Client: The site on this bacterial polymerase nucleotidyl transferase domain-containing protein mixes aromatic and aliphatic side chains with charged ones. How does a binder cover the greasy parts without stranding a charge? I'm starting from a helical minibinder of 63 residues.

Target: MALSKDEVIRIANAFLETIRDKQNVRQAYLFGSFAKGTAKPYGDVDLAIVLASSDSSEESPFDESFRIFHEAQEYNSLLEVVCFRQEEFDQDGGAIVKKIKQEGIRLI

Starting binder: SEEEADEALAAIKEFMRKYIAYELGKPPSVEELKAMAREILDNFPGDSELKHIERKLAFLESQ

Predicted complex (target, then binder):
């Protein structure tokens, strides 16, 4: 049975709640096929997470992105997360940031 | 373009999956990861979203 957009939003929000206390999440977007309404049955749930810039993080922002991707996969194997720092997301970025800004459904 | 974003996203996500497998002691090899990272950076240059890939490649090359 295929997941609806409402169901994937619920899944994404539930995952975001598991990390929000430990991460400084500023924005989050559902994007990709579910946001566009072109999703296939059991398609990936694409989630963009915009993190606050860190001045003195013990973990590099790039290691943080890989860890959050892994945590999302463990939480629900359909979740595929890409992370950005706030300044990266705010810049006129490449094709990925533009895609998220154009089609994304804001969750946070 | 939208097709370019989709291709870049698919490549980045596959690299992240393979990198996690590598950290868990599974294939691919470090040389395969380096090759994947270089290909991504060659095919999608100048994109700030690729800083994650650039950083991981630099780390792998320093080992």

Consultant: We can weigh each design against the incumbent, the best so far. All the structures and effects here are computed predictions about the interface, and none is measured.

Client: The binder's loop residue D47 rests against target G94 and hydrogen-bonds to the backbone of G94 and A95. I need a binder at least as good as the start. Does D47E clear that bar?

Consultant: Yes, it is predicted to surpass it, and becomes the incumbent. E47 lies along target G94, A95 and I96, bonding to the backbone of the latter two. The extra methylene probably seats the carboxylate better while adding some packing.

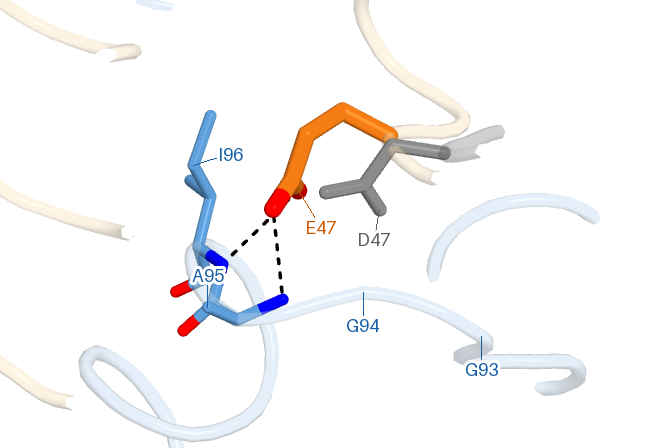
Binder mutation D47E beside target G94, A95 and I96, with the old side chain gray, the new one orange and target residues blue. Only one of the repeated predictions is pictured each time, with dashes for its possible hydrogen bonds; some don't hold up in repeat predictions, and the text doesn't count them.

Client: In the binder's first helix, A5 touches target A95, I96 and K99, F15 meets F66, and L24 grazes H70. Would you expect A5S+F15L+L24M to destabilise the complex?

Consultant: Yes, it is likely destabilised. S5 loses K99, L15 still meets F66, and M24 finds no lasting partner. A hydroxyl in a nonpolar spot or the missing aromatic ring could be responsible, but neither is tested alone.

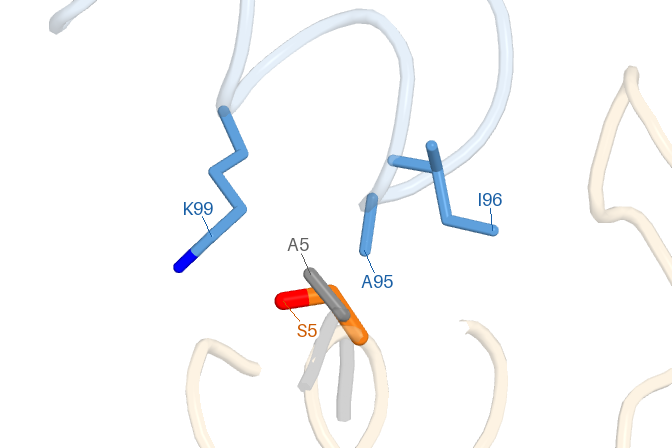
A5S near target A95, I96 and K99.

Client: Binder R17, in that same helix, leans on target F69 and forms a salt bridge with E80. Does R17K disrupt association?

Consultant: No, predicted association is about the same, so the incumbent stays. K17 retains both interactions, suggesting that either long, positive side chain serves.

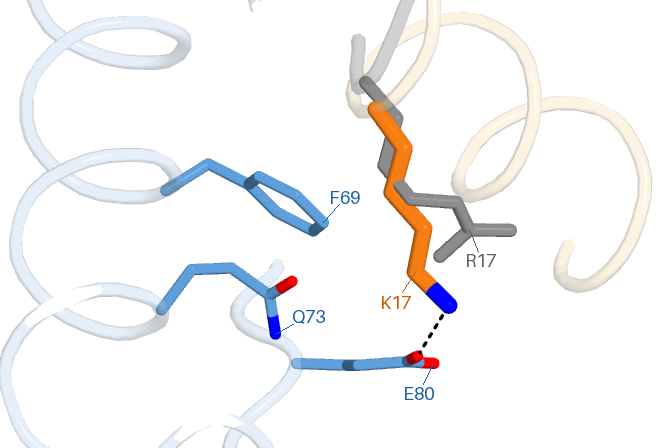
R17K near target F69 and E80.

Client: K51, in the binder's third helix, touches target F62. K51Y: keep or toss?

Consultant: Either, since modelled binding hardly changes; we stay with K51. The tyrosine reaches target V82, F84 and I96 instead, while binder E49 loses F84. The new packing may simply replace the old.

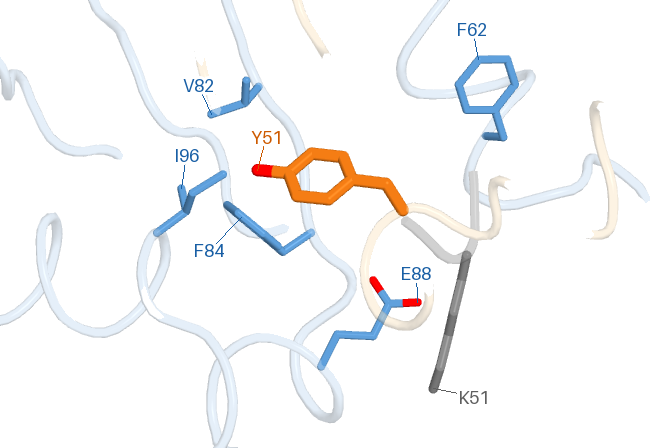
K51Y among target F62, V82, F84 and I96.

Client: Binder L9, in the first helix, nestles against target F31, I96 and K99. Is binding gained or reduced with L9E?

Consultant: Sharply reduced, in the prediction. E9 forms a salt bridge with K99, but loses I96 and sits near target D46. The bridge probably cannot pay for putting a charge in a greasy patch beside another acid.

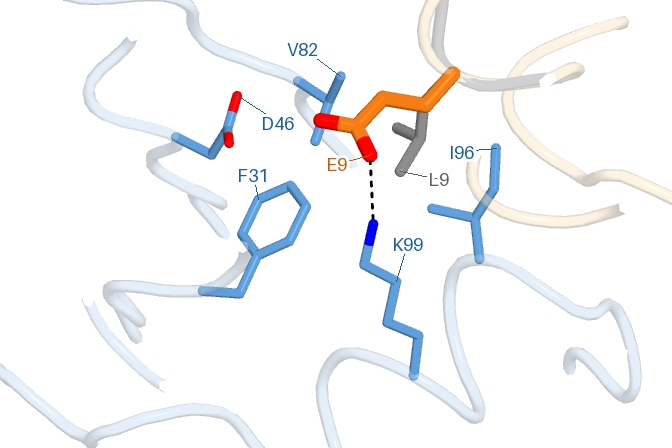
L9E among target F31, D46, I96 and K99.

Client: Binder E49, in the third helix, lies against target F84. Does E49Q at least match the incumbent?

Consultant: It is predicted to beat it, and is carried forward with D47E. Q49 touches target V82 as well as F84 and hydrogen-bonds to the backbone of C83. An amide can donate a hydrogen bond, unlike a carboxylate, and is likely cheaper to bury. Nearby, binder H52 gains a bond to target E88, and R55 engages S60 and D63.

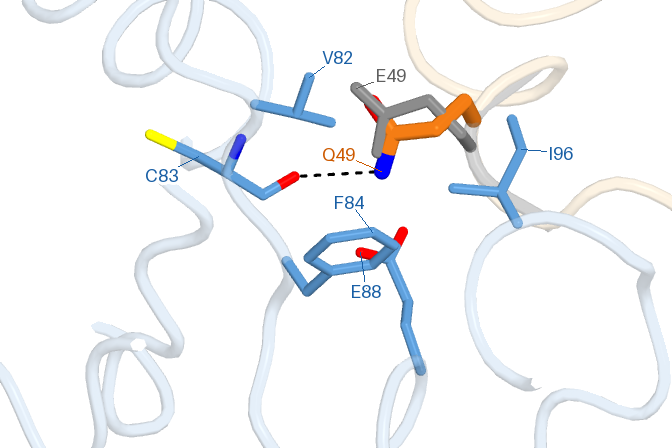
E49Q beside target V82, C83 and F84.

Client: Along that helix, Q49 has those contacts, H52 touches target F62 and bonds to S65 and E88, and K56 pairs with D63 while touching F66. Would Q49M+H52M+K56I destabilise the complex?

Consultant: Yes, probably. All the new side chains find packing: M49 against target V82, F84 and I96, M52 against D63, S65 and F66, and I56 against F62. But the old hydrogen bonds and salt bridge are gone. I infer that packing alone is a poor substitute, though the mutations' shares can't be separated.

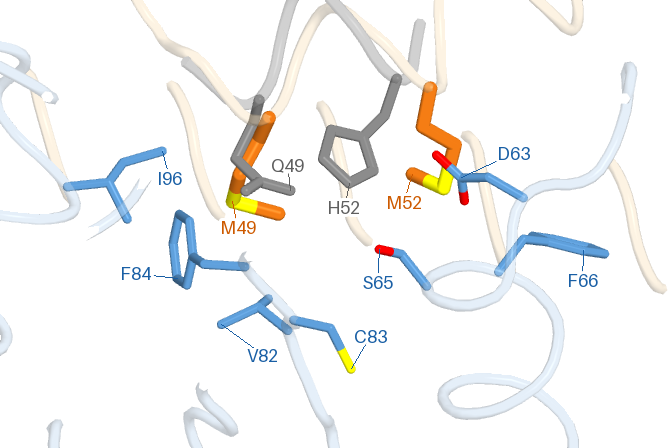
H52M and Q49M with target D63, S65, F66, V82 and F84.

Client: Binder E47 now touches target G94 and I96 and bonds to the backbone of A95 and I96, but sits near the like-charged D92. Does E47V disrupt association?

Consultant: Yes, severely, by prediction. V47 touches only I96 and its side chain cannot hydrogen-bond. Neighbouring binder S48 also loses its hold on target E88 and D92. The backbone bonds seem worth much more than relief from repulsion.

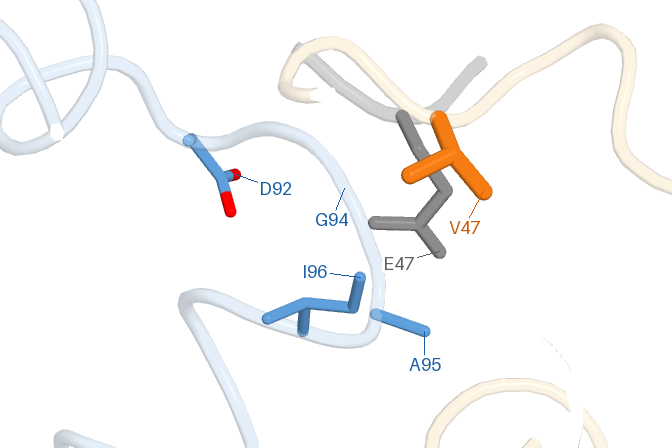
E47V near target D92, G94, A95 and I96.

Client: Binder Y19, in the first helix, rests against target F66. Should I keep Y19F or toss it?

Consultant: Either; expected binding is essentially unaffected, and the incumbent stands. F19 meets F66 too, so the hydroxyl appears dispensable.

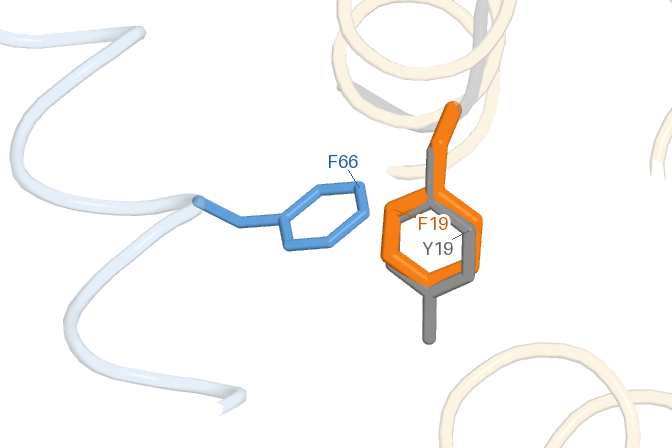
Y19F beside target F66.

Client: Back at binder E47, with its bonds to the target's A95 and I96 backbone, is binding gained or reduced with E47L?

Consultant: The prediction is a large reduction. L47 only brushes G94, A95 and I96. As with valine, the likely problem is that a hydrocarbon offers the backbone NH groups no acceptor.

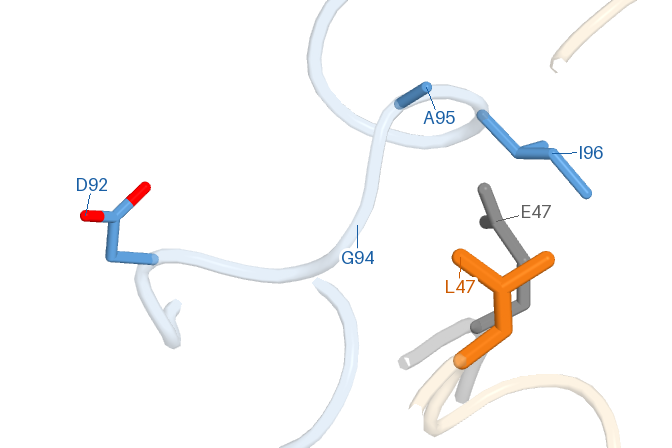
E47L near target G94, A95 and I96.

Client: Binder S1 grazes target A95, K13 in the first helix forms salt bridges with D46 and E80, and E47 holds that backbone. Does S1Q+K13Y+E47D measure up to the incumbent?

Consultant: No, it is predicted to fall short. Q1 remains marginal. Y13 hydrogen-bonds to D46 and touches F69 and E80, but lacks the charge for salt bridges. D47 loses the backbone bonds while staying near D92. That fits the earlier preference for glutamate, although K13Y may also contribute.

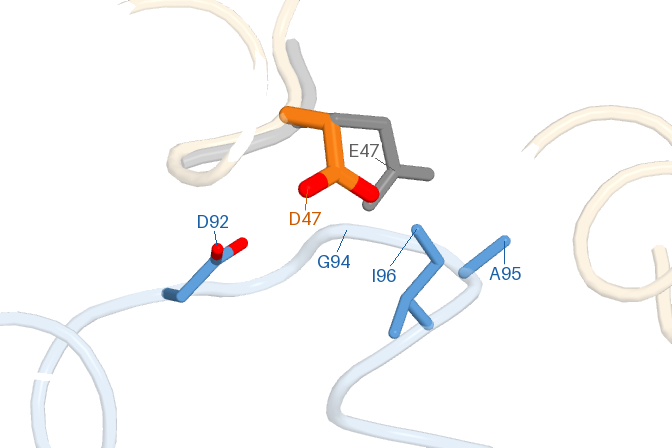
E47D near target D92, G94, A95 and I96.

Client: Would you expect L9A, at the binder leucine against target F31, I96 and K99, to destabilise the complex?

Consultant: Yes, the complex is likely less stable. A9 reaches only I96, presumably leaving space unfilled. The computed loss is smaller than with glutamate, suggesting that both bulk and nonpolar character matter.

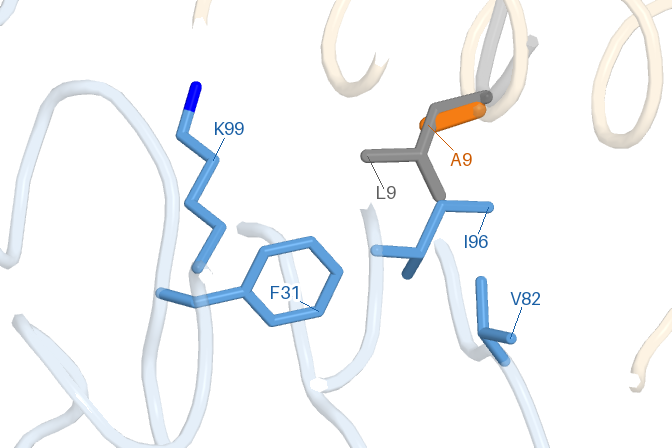
L9A near target F31, I96 and K99.

Client: Binder R17 meets target F69 and E80, Y19 meets F66, and V30, in the second helix, has no lasting target contact. Does R17K+Y19F+V30A disrupt association?

Consultant: No, association is predicted to improve, and this becomes the incumbent. K17 and F19 keep the same partners, and A30 stays off the target, so the contacts don't explain the gain. R17K and Y19F were each about neutral alone, but V30A is never isolated, so the credit stays with the combination.

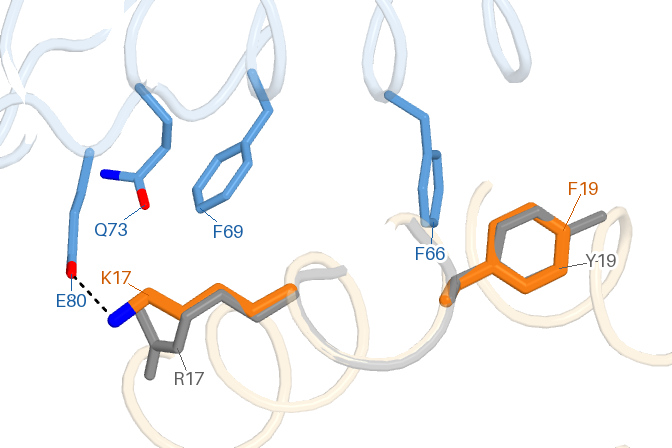
R17K and Y19F with target F66, F69 and E80.

Client: In the binder's first helix, E23 has no regular partner and L24 skims target H70; in the third, H52 touches F62 and bonds to S65 and E88. E23M+L24Q+H52D: keep or toss?

Consultant: Toss; predicted binding is far worse. M23 reaches F62 and Q24 still skims H70, but D52 loses the histidine's contacts and lies near target D63. Repulsion between those acids may contribute, though this design cannot assign blame.

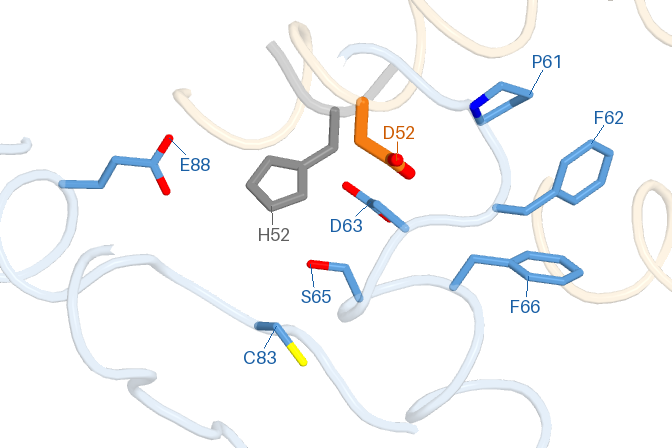
H52D near target F62, D63, S65 and E88.

Client: And H52D alone, replacing that histidine by target F62, S65 and E88: is binding gained or reduced?

Consultant: Reduced in the model, though less than with the triple mutation. D52 keeps F62 and the S65 bond but loses E88, and binder Q49 and R55 shed some packing. A carboxylate probably suits these acidic surroundings poorly, being unable to donate a hydrogen bond to E88.

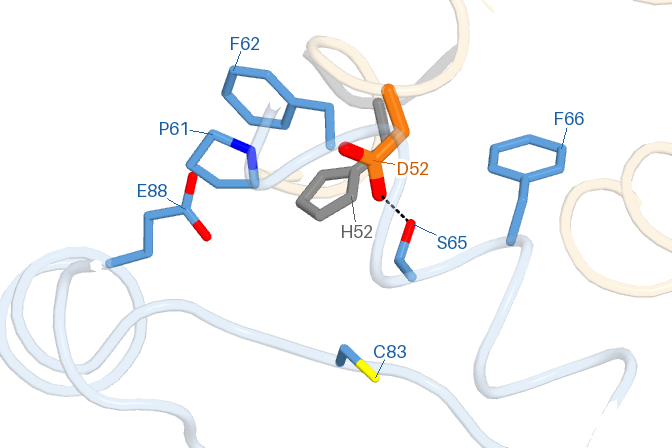
H52D beside target F62, S65 and E88.

Client: Binder E23 and the second helix's D42 have no lasting target contacts. S48, at the start of the third helix, touches target E88 and bonds to D92 through both side chain and backbone. Is E23M+D42K+S48P at least as good as the incumbent?

Consultant: No, it is expected to bind less well. M23 and K42 stay off the target. P48 touches D92 and G94, but has neither a hydroxyl nor a backbone NH, and the D92 bonds vanish. That is a plausible cause, though S48P isn't tested alone.

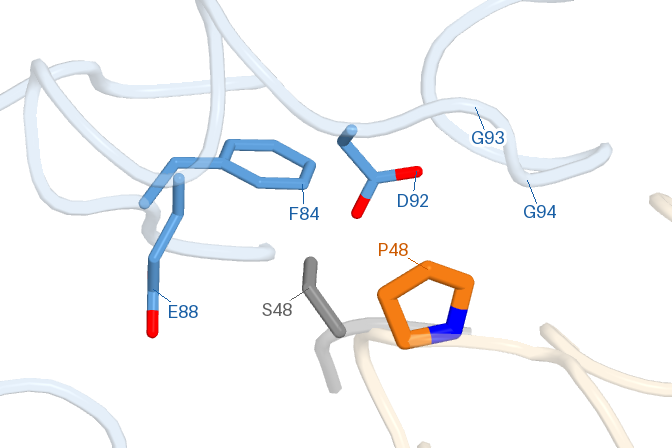
S48P near target E88, D92 and G94.

Client: Would D42K by itself, at that binder position clear of the target, destabilise the complex?

Consultant: No, stability likely stays the same, and the incumbent remains. K42 makes no contact either, which points to S48P, E23M or the combination for the previous loss.

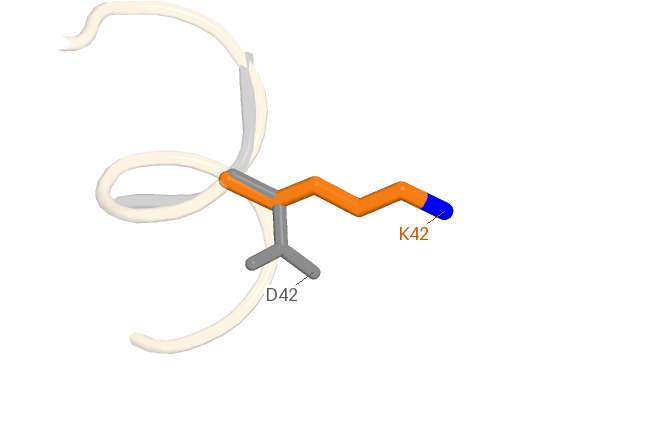
D42K, with no target residue close enough to be drawn.

Client: Does L24Q alone, where the binder's leucine skims target H70, disrupt association?

Consultant: No, computed association is about unchanged, so it isn't adopted. Q24 makes the same glancing contact, and this edge position seems tolerant.

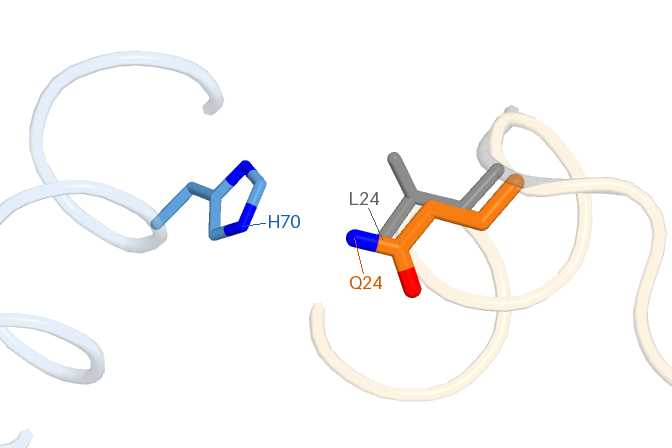
L24Q near target H70.

Client: Which design comes out best overall?

Consultant: The one carrying R17K+Y19F+V30A+D47E+E49Q. It is predicted to bind far better than the start, with a confidently modelled interface.

Final binder: SEEEADEALAAIKEFMKKFIAYELGKPPSAEELKAMAREILDNFPGESQLKHIERKLAFLESQ

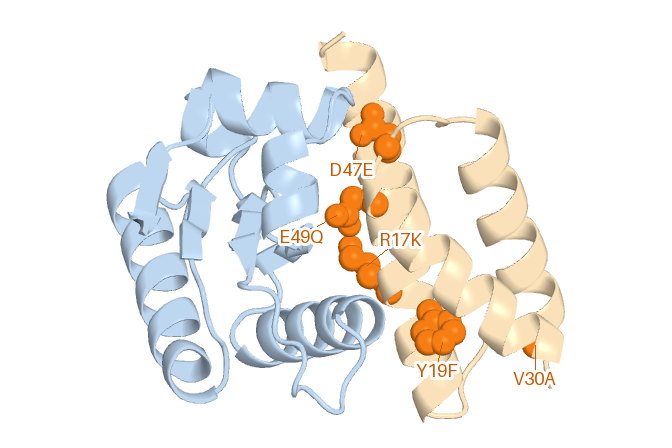
The final complex, with the target pale blue, the binder pale orange and the side chains that differ from the start as orange spheres.

Client: So what does this target want from a binder?

Consultant: The predictions favor nonpolar packing with precisely placed polar groups. Binder position 47 wants glutamate, long enough to bond to the target's A95 and I96 backbone. Position 9 wants a bulky nonpolar residue such as leucine against F31 and I96. At 49, glutamine covers V82 and F84 while bonding to C83, and at 52, histidine links F62, S65 and E88.

With less direct evidence, they favor keeping binder S48 for target D92, K13 for D46 and E80, K56 for D63, and the nonpolar F15, M16 and I20 over the F66 and F69 patch. Lysine or arginine serves at 17, and phenylalanine or tyrosine at 19; positions 24 and 42 tolerate the changes tried singly.

Avoid acids at 9 and 52, a small side chain at 9, valine or leucine at 47, and trading the third helix's hydrogen bonds and salt bridges for grease alone.